# Changing an antibody Fv side chain by side chain against a Bacillus DUF2187 protein

The starting design is an antibody Fv, a pair of heavy and light variable domains, modelled against a DUF2187 domain-containing protein from Bacillus.

Starting design: VH: EVQLVESGGGLVQPGGSLKLSCAASGFTFSKSLMNWVRQAPGKGLEWVARIQSLFGVIDTYYADSVKDRFTISRDDSKNTAYLQMNNLKTEDTAVYYCARPGKKDGEPFAYWGQGTLVTVSS VL: QTVVTQEPSLTVSPGGTVTLTCGSSTGAVTIANGANWVQQKPGQAPRGLIGSTSNRISGTPARFSGSLLGGKAALTLSGVQPEDEAEYYCLLNYLVVIVFGGGTKLTVL

Target: MDKVVTVKKGEFVHFSYRDDASLKFTGYVVSVLNNTIIVDISEDLQLKGYEEIESRQVVKHGCYEKIDMHTDKK

Folding the sequences together gives this model.
């Protein structure tokens, strides 16, 4: 497993759900651990309307992409 | 007033293509989702596809019946969502609605457009 | 294939109370299915009534209430009005898949 040292608390990531790779979430990093990060996806769950998925997700390093937040609007 | 307006429906032969539009007026597609739902003549509602934009990330989801034939997309500069329909079949004949969420969580089908008719026949 | 089942038709008198149900072929309906209810009058586009099992969408009259009942989602109309005559669809979430029920035609006599 790759350790991704370039993400930090408060940054946003995008990743596939562990139990169904077709389902994707975007959220912000709550904690960075040795082998994983903890991501809060509560806003995405609200948007999707899912009530069975926990708002805090554990994601292995190498299994997420860092998101550069768009500040430009069209 | 706030509206959703579908357009682009019409008559096509099997194997043909159409692109539907869902234009918003009176509001902007912000951090939000949109669903396409269809209704065959005299039948019930069937979910077709969902597009979501959150923090600049676009995610799309499809019903198995349309997967690999339909593509949902959005153009936020035009405040419009699209449904590209390829390789159309007679069973795709329906009124196509777009639906958007309400103010609270878990309301993805709160508000609906008027629908646009797609007829697939020889 | 997942099927969501509703009563095909129901009849109620003005001022009466009626409950529509929404069952799942996969088992009991729970809050995890996030039931929504949608109203469609003849010749009109649908409108949302209830989200998240019991949450009234803005503009939904107070006589409409959503709940779980006997392993199904339920829509209860108390004090039914003539304008409530319509078709009512439920839908259930199955993770990424959304499934609509077949609809209940409510007649107000």
């Amino acid at each position: 497993m790759d350790k991704v040292v370039t993400v930090k608390k408060g940054e946003f990531v995008h990743f596939s759900y562990r139990d169904d790779a077709s389902l994707k979430f975007t959220g912000y990093v709550v904690s960075v651990l040795n082998n994983t990060i903890i991501v809060d996806i509560s806003e995405d769950l609200q948007l999707k309307g899912y009530e069975e998925i926990e708002s805090r997700q554990v994601v292995k390093h190498g299994c997420y992409e860092k998101i550069d937040m768009h500040t430009d609007k069209k | 007033e706030v509206q959703l307006v579908e357009s682009g429906g019409g008559l096509v032969q099997p194997g043909g293509s159409l692109k539907l539009s869902c234009a918003a007026s009176g509001f902007t597609f912000s951090k939000s989702l949109m669903n396409w739902v269809r209704q065959a003549p005299g039948k019930g509602l069937e979910w077709v596809a969902r597009i979501q934009s959150l923090f600049g990330v676009i995610d799309t989801y499809y019903a198995d019946s349309v997967k690999d034939r339909f593509t949902i997309s959005r153009d936020d500069s035009k405040n419009t969502a699209y449904l590209q329909m390829n390789n159309l079949k007679t069973e795709d004949t329906a009124v196509y609605y777009c639906a958007r969420p309400g103010k609270k969580d878990g309301e993805p089908f709160a508000y609906w457009g008027q629908g646009t008719l797609v007829t697939v026949s020889s | 294939q997942t099927v969501v089942t509703q009563e095909p038709s129901l009849t109620v008198s003005p001022g009466g109370t009626v409950t529509l149900t929404c069952g799942s072929s996969t088992g009991a309906v729970t809050i995890a299915n996030g039931a929504n209810w949608v109203q469609q009058k003849p010749g009109q586009a649908p409108r949302g009534l209830i989200g998240s099992t019991s949450n009234r969408i803005s503009g939904t009259p107070a006589r409409f209430s959503g709940s779980l009942l006997g392993g199904k989602a339920a829509l209860t109309l108390s004090g039914v009005q003539p304008e409530d005559e319509a078709e009512y669809y439920c839908l259930l979430n199955y993770l990424v898949v959304i499934v609509f029920g077949g609809g209940t035609k409510l007649t107000v006599l």

Binder residues carry the prefix H: or L: for the heavy or light chain, and target residues have no prefix. Numbering runs sequentially along each chain and follows no antibody scheme. All structures and binding effects here come from computation, not from experiment.

CDR-H2 supplies much of the interface. H:Q52 hydrogen-bonds to D44 and K48 on a target helix, H:L54 lies against E43, D44 and L47, H:F55 covers F12, T26, E43 and M69, and H:V57 rests on H14 and I67. H:D59 hydrogen-bonds to H14 but sits near the like charge of D44. Around this loop, H:K31 forms a salt bridge with E43, H:L33 touches L47, H:D105 meets Q46, and the framework residue H:Y61 reaches L23, K48 and the backbone of K24.

In the light chain, L:L95 and L:V96 of CDR-L3 press on L23. L:L95 also touches I53 and makes a backbone hydrogen bond to Y50, while L:A32 lies against E52.

## H:L54N and H:V57W

The first candidate combines H:L54N and H:V57W in CDR-H2 and is predicted to bind far more weakly than the starting design. It cannot be placed reliably on the target, so its contacts are unknown. Asparagine may be too polar to replace leucine against L47, and tryptophan may be too large for the space by H14 and I67. Either could be responsible, and neither is kept.

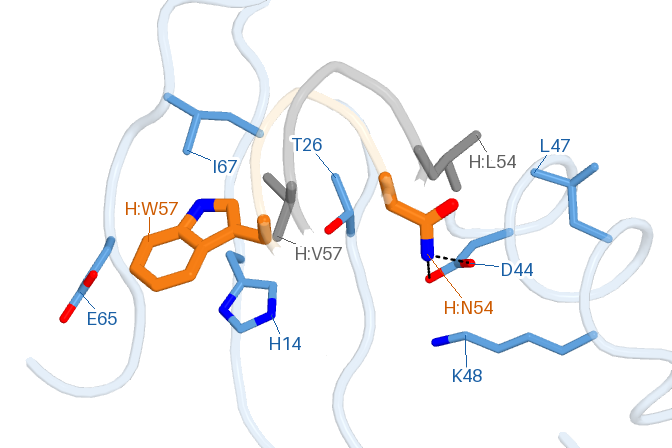
H:V57W and H:L54N are shown with old side chains in gray, new ones in orange and target residues, including H14, D44, L47 and I67, in blue. Each close-up shows one of several predicted models, with close polar atoms joined by dashes; some don't hold up in repeat predictions, and the text doesn't count them.

## L:A32R and L:V96G

With L:A32R in CDR-L1 and L:V96G in CDR-L3, computed binding goes down sharply. Again the model settles on no dependable complex. Glycine removes the side chain that lay on L23 and makes the loop more flexible, while arginine brings a complementary charge, but much more bulk, next to E52. This pair cannot separate those effects, and the starting design stays.

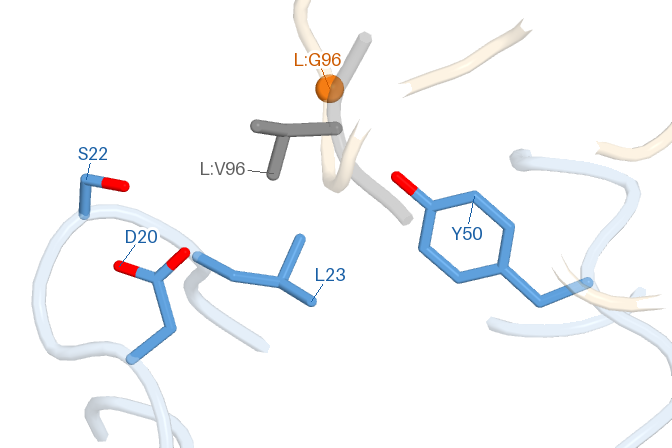
L:V96G is shown with target residues D20, S22, L23 and Y50.

## L:I31T

The CDR-L1 change L:I31T is predicted to strengthen binding. Isoleucine only grazes E51, and threonine does the same, so the contacts do not explain the gain. Possibly a smaller, polar side chain is more comfortable beside this acidic loop of the target. The candidate becomes the best design so far.

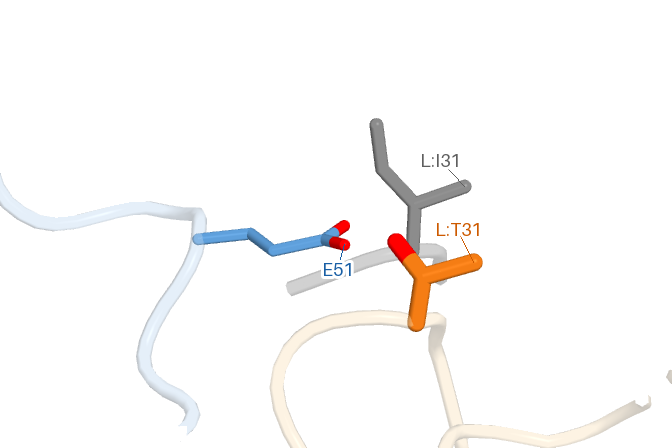
L:I31T is shown beside target residue E51.

## H:Q52L

Predicted binding is reduced when H:Q52L is added in CDR-H2. Leucine still lies against L47 and K48, as glutamine does, but its side chain cannot hydrogen-bond to D44 or K48. It takes up similar room beside these charged residues and offers them no polar partner, which is a plausible source of the penalty. The change is dropped.

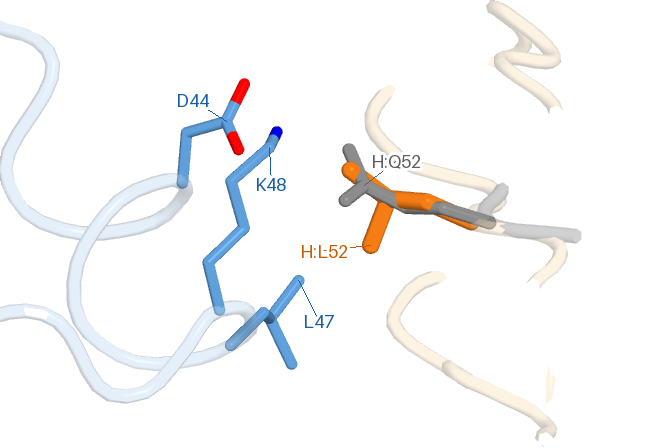
H:Q52L is shown with target residues D44, L47 and K48.

## H:D105V and L:G34I

Together, H:D105V in CDR-H3 and L:G34I in CDR-L1 are predicted to stabilize the complex. Valine keeps the contact that aspartate has with Q46, and isoleucine reaches Y50 from a position where glycine has no steady contact. Elsewhere, L:T31 gains a hydrogen bond to E52, and H:D59 now touches K24 and is no longer close to D44.

Covering an aromatic ring with a hydrophobic side chain could help, as could removing a negative charge near the target's acidic loop. The credit cannot be divided, and both changes join L:I31T in the best design so far.

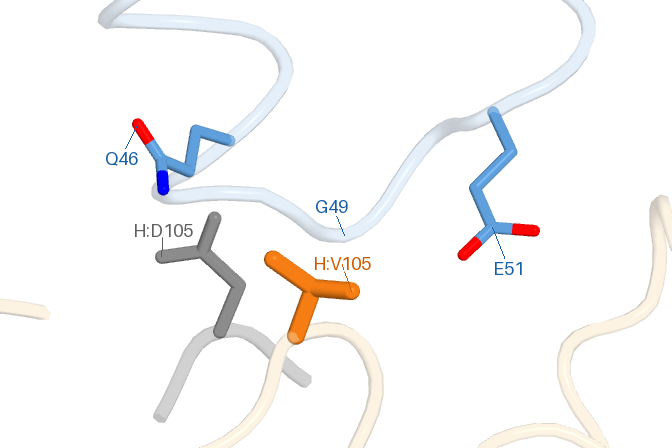
H:D105V is shown with target residues Q46, G49 and E51.

## H:V57T and L:I34L

The pair H:V57T and L:I34L is predicted to weaken binding greatly. No trustworthy structure emerges, although both changes are chemically modest. Threonine has the shape of valine but would bring a hydroxyl toward H14 and I67, and leucine shifts the branch point of the side chain that meets Y50. At least one of these sites seems sensitive to such detail, so H:V57 and L:I34 remain.

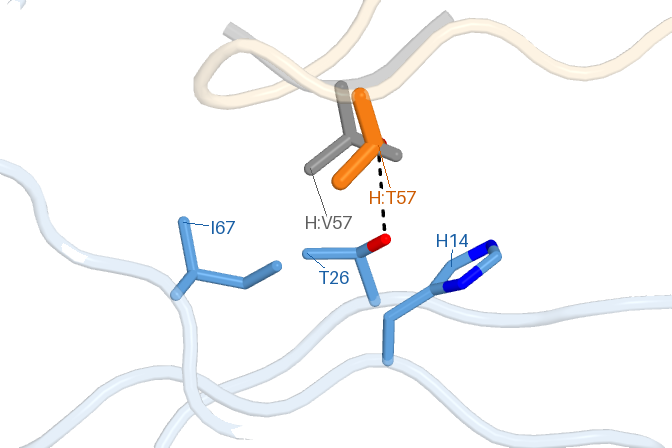
H:V57T is shown with target residues H14, T26 and I67.

## H:S32N and L:A32R

The candidate carrying H:S32N in CDR-H1 and L:A32R in CDR-L1 is predicted to bind more weakly. Asparagine, like serine, hardly reaches L47. Arginine lies against E52, which alanine by now only brushes, but no salt bridge appears, and H:D59 is again near D44. Placing opposite charges side by side evidently does not guarantee a predicted gain, though either change may cause the loss. Both are set aside.

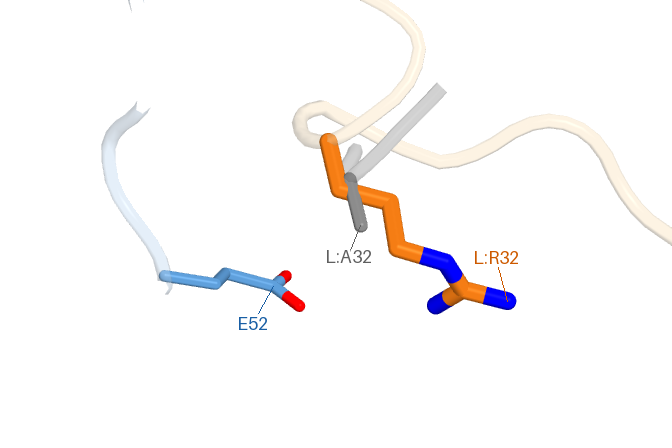
L:A32R is shown beside target residue E52.

## H:L33F

Computed binding goes down with H:L33F in CDR-H1. In the best design so far, leucine touches L47 and K48, whereas phenylalanine keeps only L47. A new contact between L:I34 and G49 does not make up the difference. The flat, rigid ring probably follows this part of the helix less well, and leucine stays.

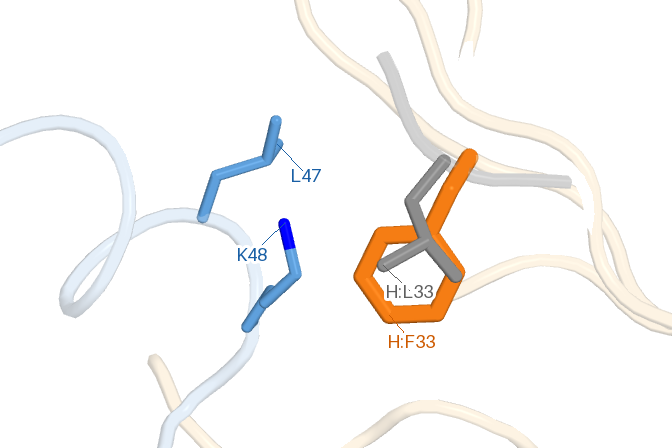
H:L33F is shown with target residues L47 and K48.

## H:Q52S

With H:Q52S in CDR-H2, predicted binding is improved. Serine touches only L47, giving up the hydrogen bonds to D44 and K48. The surrounding interface shifts: H:R50 gains a hydrogen bond to Y50, and H:L54 gains contact with E43. Against that, the H:K31 salt bridge to E43 disappears, H:L33 leaves L47, H:F55 leaves T26, and H:D59 approaches D44.

Serine and leucine lose the same hydrogen bonds with opposite outcomes, so that loss alone cannot explain H:Q52L. A reading that fits both is that a small polar residue lets its neighbours settle without putting nonpolar bulk beside the target's charges. H:Q52S is carried forward.

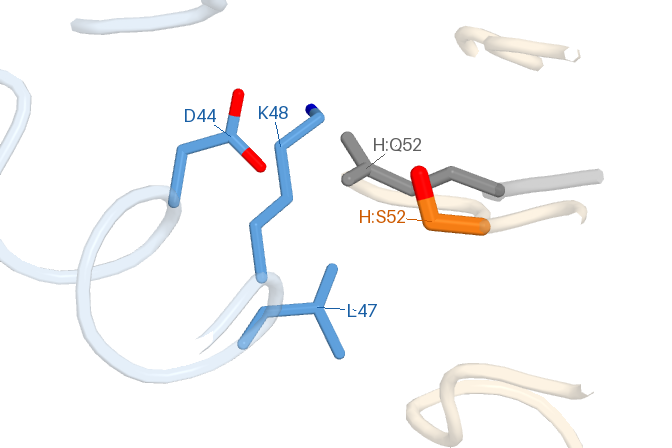
H:Q52S is shown with target residues D44, L47 and K48.

## L:V96Y

In CDR-L3, L:V96Y is predicted to destabilize the complex severely. Tyrosine keeps valine's contacts with S22 and L23 and adds a hydrogen bond to S22, while L:L95 gains contact with D20. These contacts do not account for the loss. Fitting the large ring may strain the loop, and the extra interactions are a poor guide here. Valine is retained.

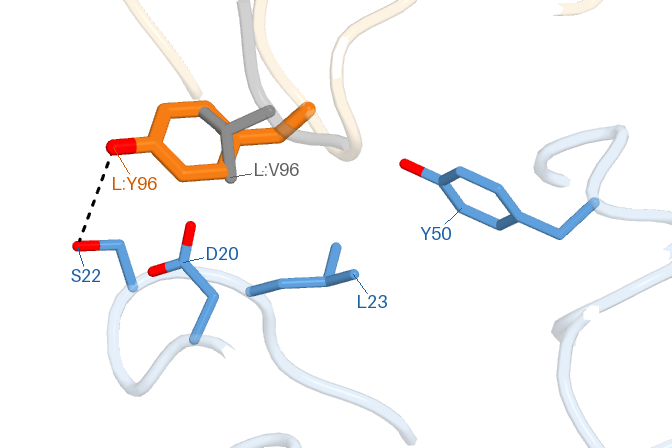
L:V96Y is shown with target residues D20, S22, L23 and Y50.

## H:V57S and L:V96S

Combining H:V57S and L:V96S sends computed binding steeply down. The valines normally cover H14 and I67 from the heavy chain and S22 and L23 from the light chain, and without them the Fv's position is uncertain. Serine is probably too small and polar for one or both patches. Neither change is kept.

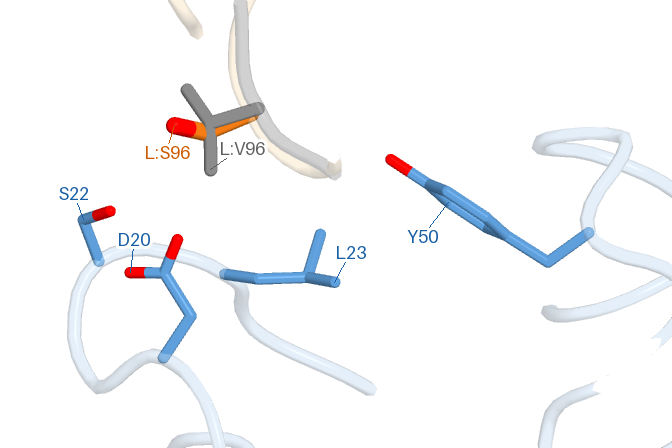
L:V96S is shown with the variant laid onto the earlier design's pose, near target residues D20, S22, L23 and Y50.

## L:L95I

The candidate with L:L95I is predicted to bind much more weakly. Isoleucine preserves the L23 contact and the backbone hydrogen bond to Y50, but it meets D20 and misses Y17, which leucine touches in the best design so far. The H:K31 salt bridge to E43 returns without rescuing the result. Branching closer to the backbone seems to trade an aromatic neighbour for a charged one, a poor exchange for a hydrophobic side chain. Leucine stays.

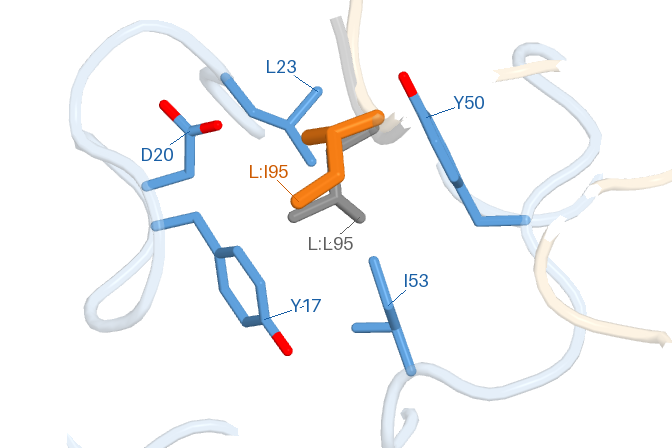
L:L95I is shown with target residues Y17, D20, L23, Y50 and I53.

## L:V96G

On its own, L:V96G is predicted to weaken binding greatly. The model gives no reliable arrangement, so this change needs no help from L:A32R to do large damage. Lost contact with S22 and L23 and a floppier loop are both plausible causes. Taken with the tyrosine result, this suggests a narrow size range around valine, which remains in place.

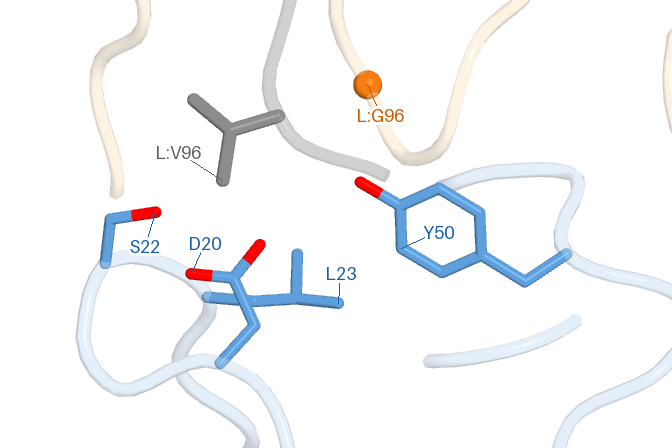
L:V96G is shown among target residues D20, S22, L23 and Y50.

## H:V105R and L:L95K

Predicted binding is reduced by H:V105R in CDR-H3 together with L:L95K in CDR-L3. Valine spans Q46, G49 and E51, while arginine keeps only Q46 of these and adds a hydrogen bond to the backbone of Y50. Lysine preserves leucine's contacts with Y17, L23 and Y50. Nearby, L47 gains contact with H:L33 and loses it with H:L54. The cost may come from the lost valine contacts or from a charge beside Y17 and L23, and the pair is dropped.

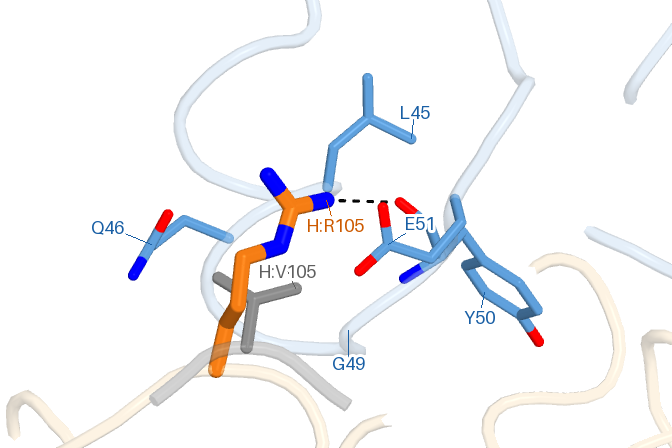
H:V105R is shown with target residues L45, Q46, G49, Y50 and E51.

## H:F55G and L:L95G

The changes H:F55G in CDR-H2 and L:L95G in CDR-L3 are predicted to destabilize the complex heavily. No convincing bound structure remains. One change removes the ring that covers F12, E43 and M69, and the other removes the side chain on Y17 and L23. Lost hydrophobic contact is the likely cause, though each site's share is unknown. Both original residues are kept.

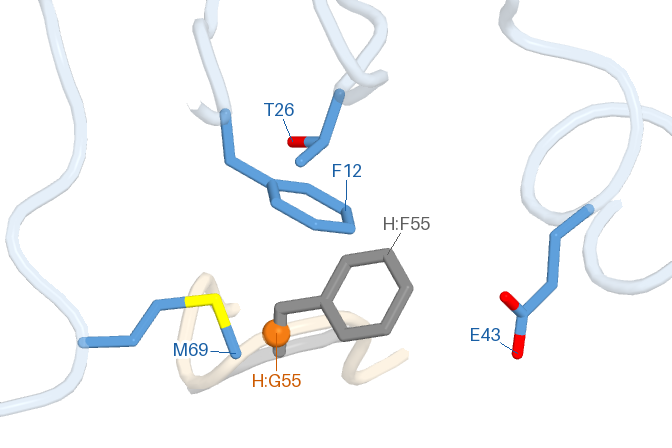
H:F55G is shown with target residues F12, T26, E43 and M69.

## H:S32Y and H:S53N

Computed binding goes up with H:S32Y in CDR-H1 and H:S53N in CDR-H2. Both positions only skim L47, before and after, so their direct contacts offer no explanation. The gain in contact is elsewhere, between H:Y61 and K48, which suggests an indirect effect on how the loops sit. Both changes are carried forward, with neither singled out.

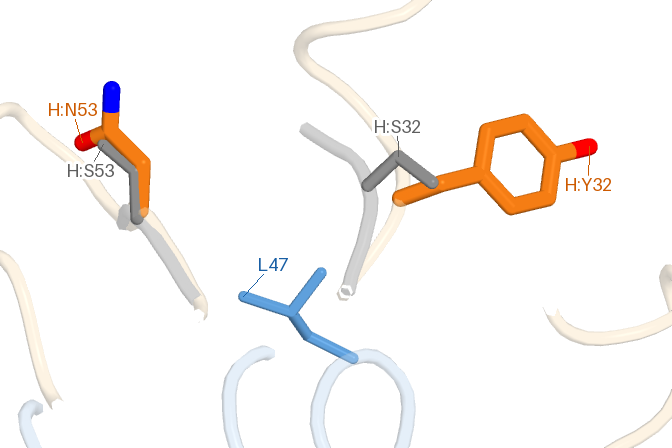
H:S32Y and H:S53N are shown near target residue L47.

## The resulting design

The best design overall carries H:S32Y, H:Q52S, H:S53N, H:D105V, L:I31T and L:G34I, and it is predicted to bind far more tightly than the starting design. Its interface is modelled with confidence.

Final design: VH: EVQLVESGGGLVQPGGSLKLSCAASGFTFSKYLMNWVRQAPGKGLEWVARISNLFGVIDTYYADSVKDRFTISRDDSKNTAYLQMNNLKTEDTAVYYCARPGKKVGEPFAYWGQGTLVTVSS VL: QTVVTQEPSLTVSPGGTVTLTCGSSTGAVTTANIANWVQQKPGQAPRGLIGSTSNRISGTPARFSGSLLGGKAALTLSGVQPEDEAEYYCLLNYLVVIVFGGGTKLTVL

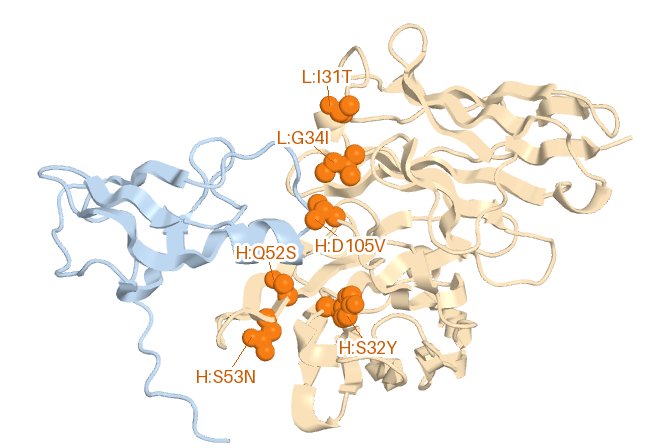
The whole final complex is shown with the target in pale blue, the binder in pale orange and the side chains that differ from the start as orange spheres.

## What this target wants from a binder

The predictions favor closely fitted hydrophobic side chains from both chains. The clearest cases are leucine at L:95, against Y17, and valine at L:96, against S22 and L23, where single changes are very costly. Leucine is also preferred to phenylalanine at H:33, beside K48. In CDR-H2, H:L54 on the helix, H:F55 on F12 and M69, and H:V57 on H14 and I67 appear worth preserving, though that evidence comes only from paired changes.

Along the target's stretch from Q46 to E52, the favored design combines nonpolar H:V105 and L:I34 with small polar residues at H:52 and L:31. Hydrogen bonds link H:R50 to Y50, L:S52 to E51 and L:T31 to E52, while H:D59 and H:Y61 hold H14 and the backbone of K24. H:Y32 and H:N53 are favored as a pair despite little direct contact.

The predictions argue against glycine or tyrosine at L:96, isoleucine at L:95 and leucine at H:52. They also give no support to adding positive charge simply because the site is acidic, since every candidate with a new arginine or lysine is predicted to bind more weakly, albeit always with a second change present. On this surface, they favor a side chain of fitting size and shape over one that merely adds a hydrogen bond.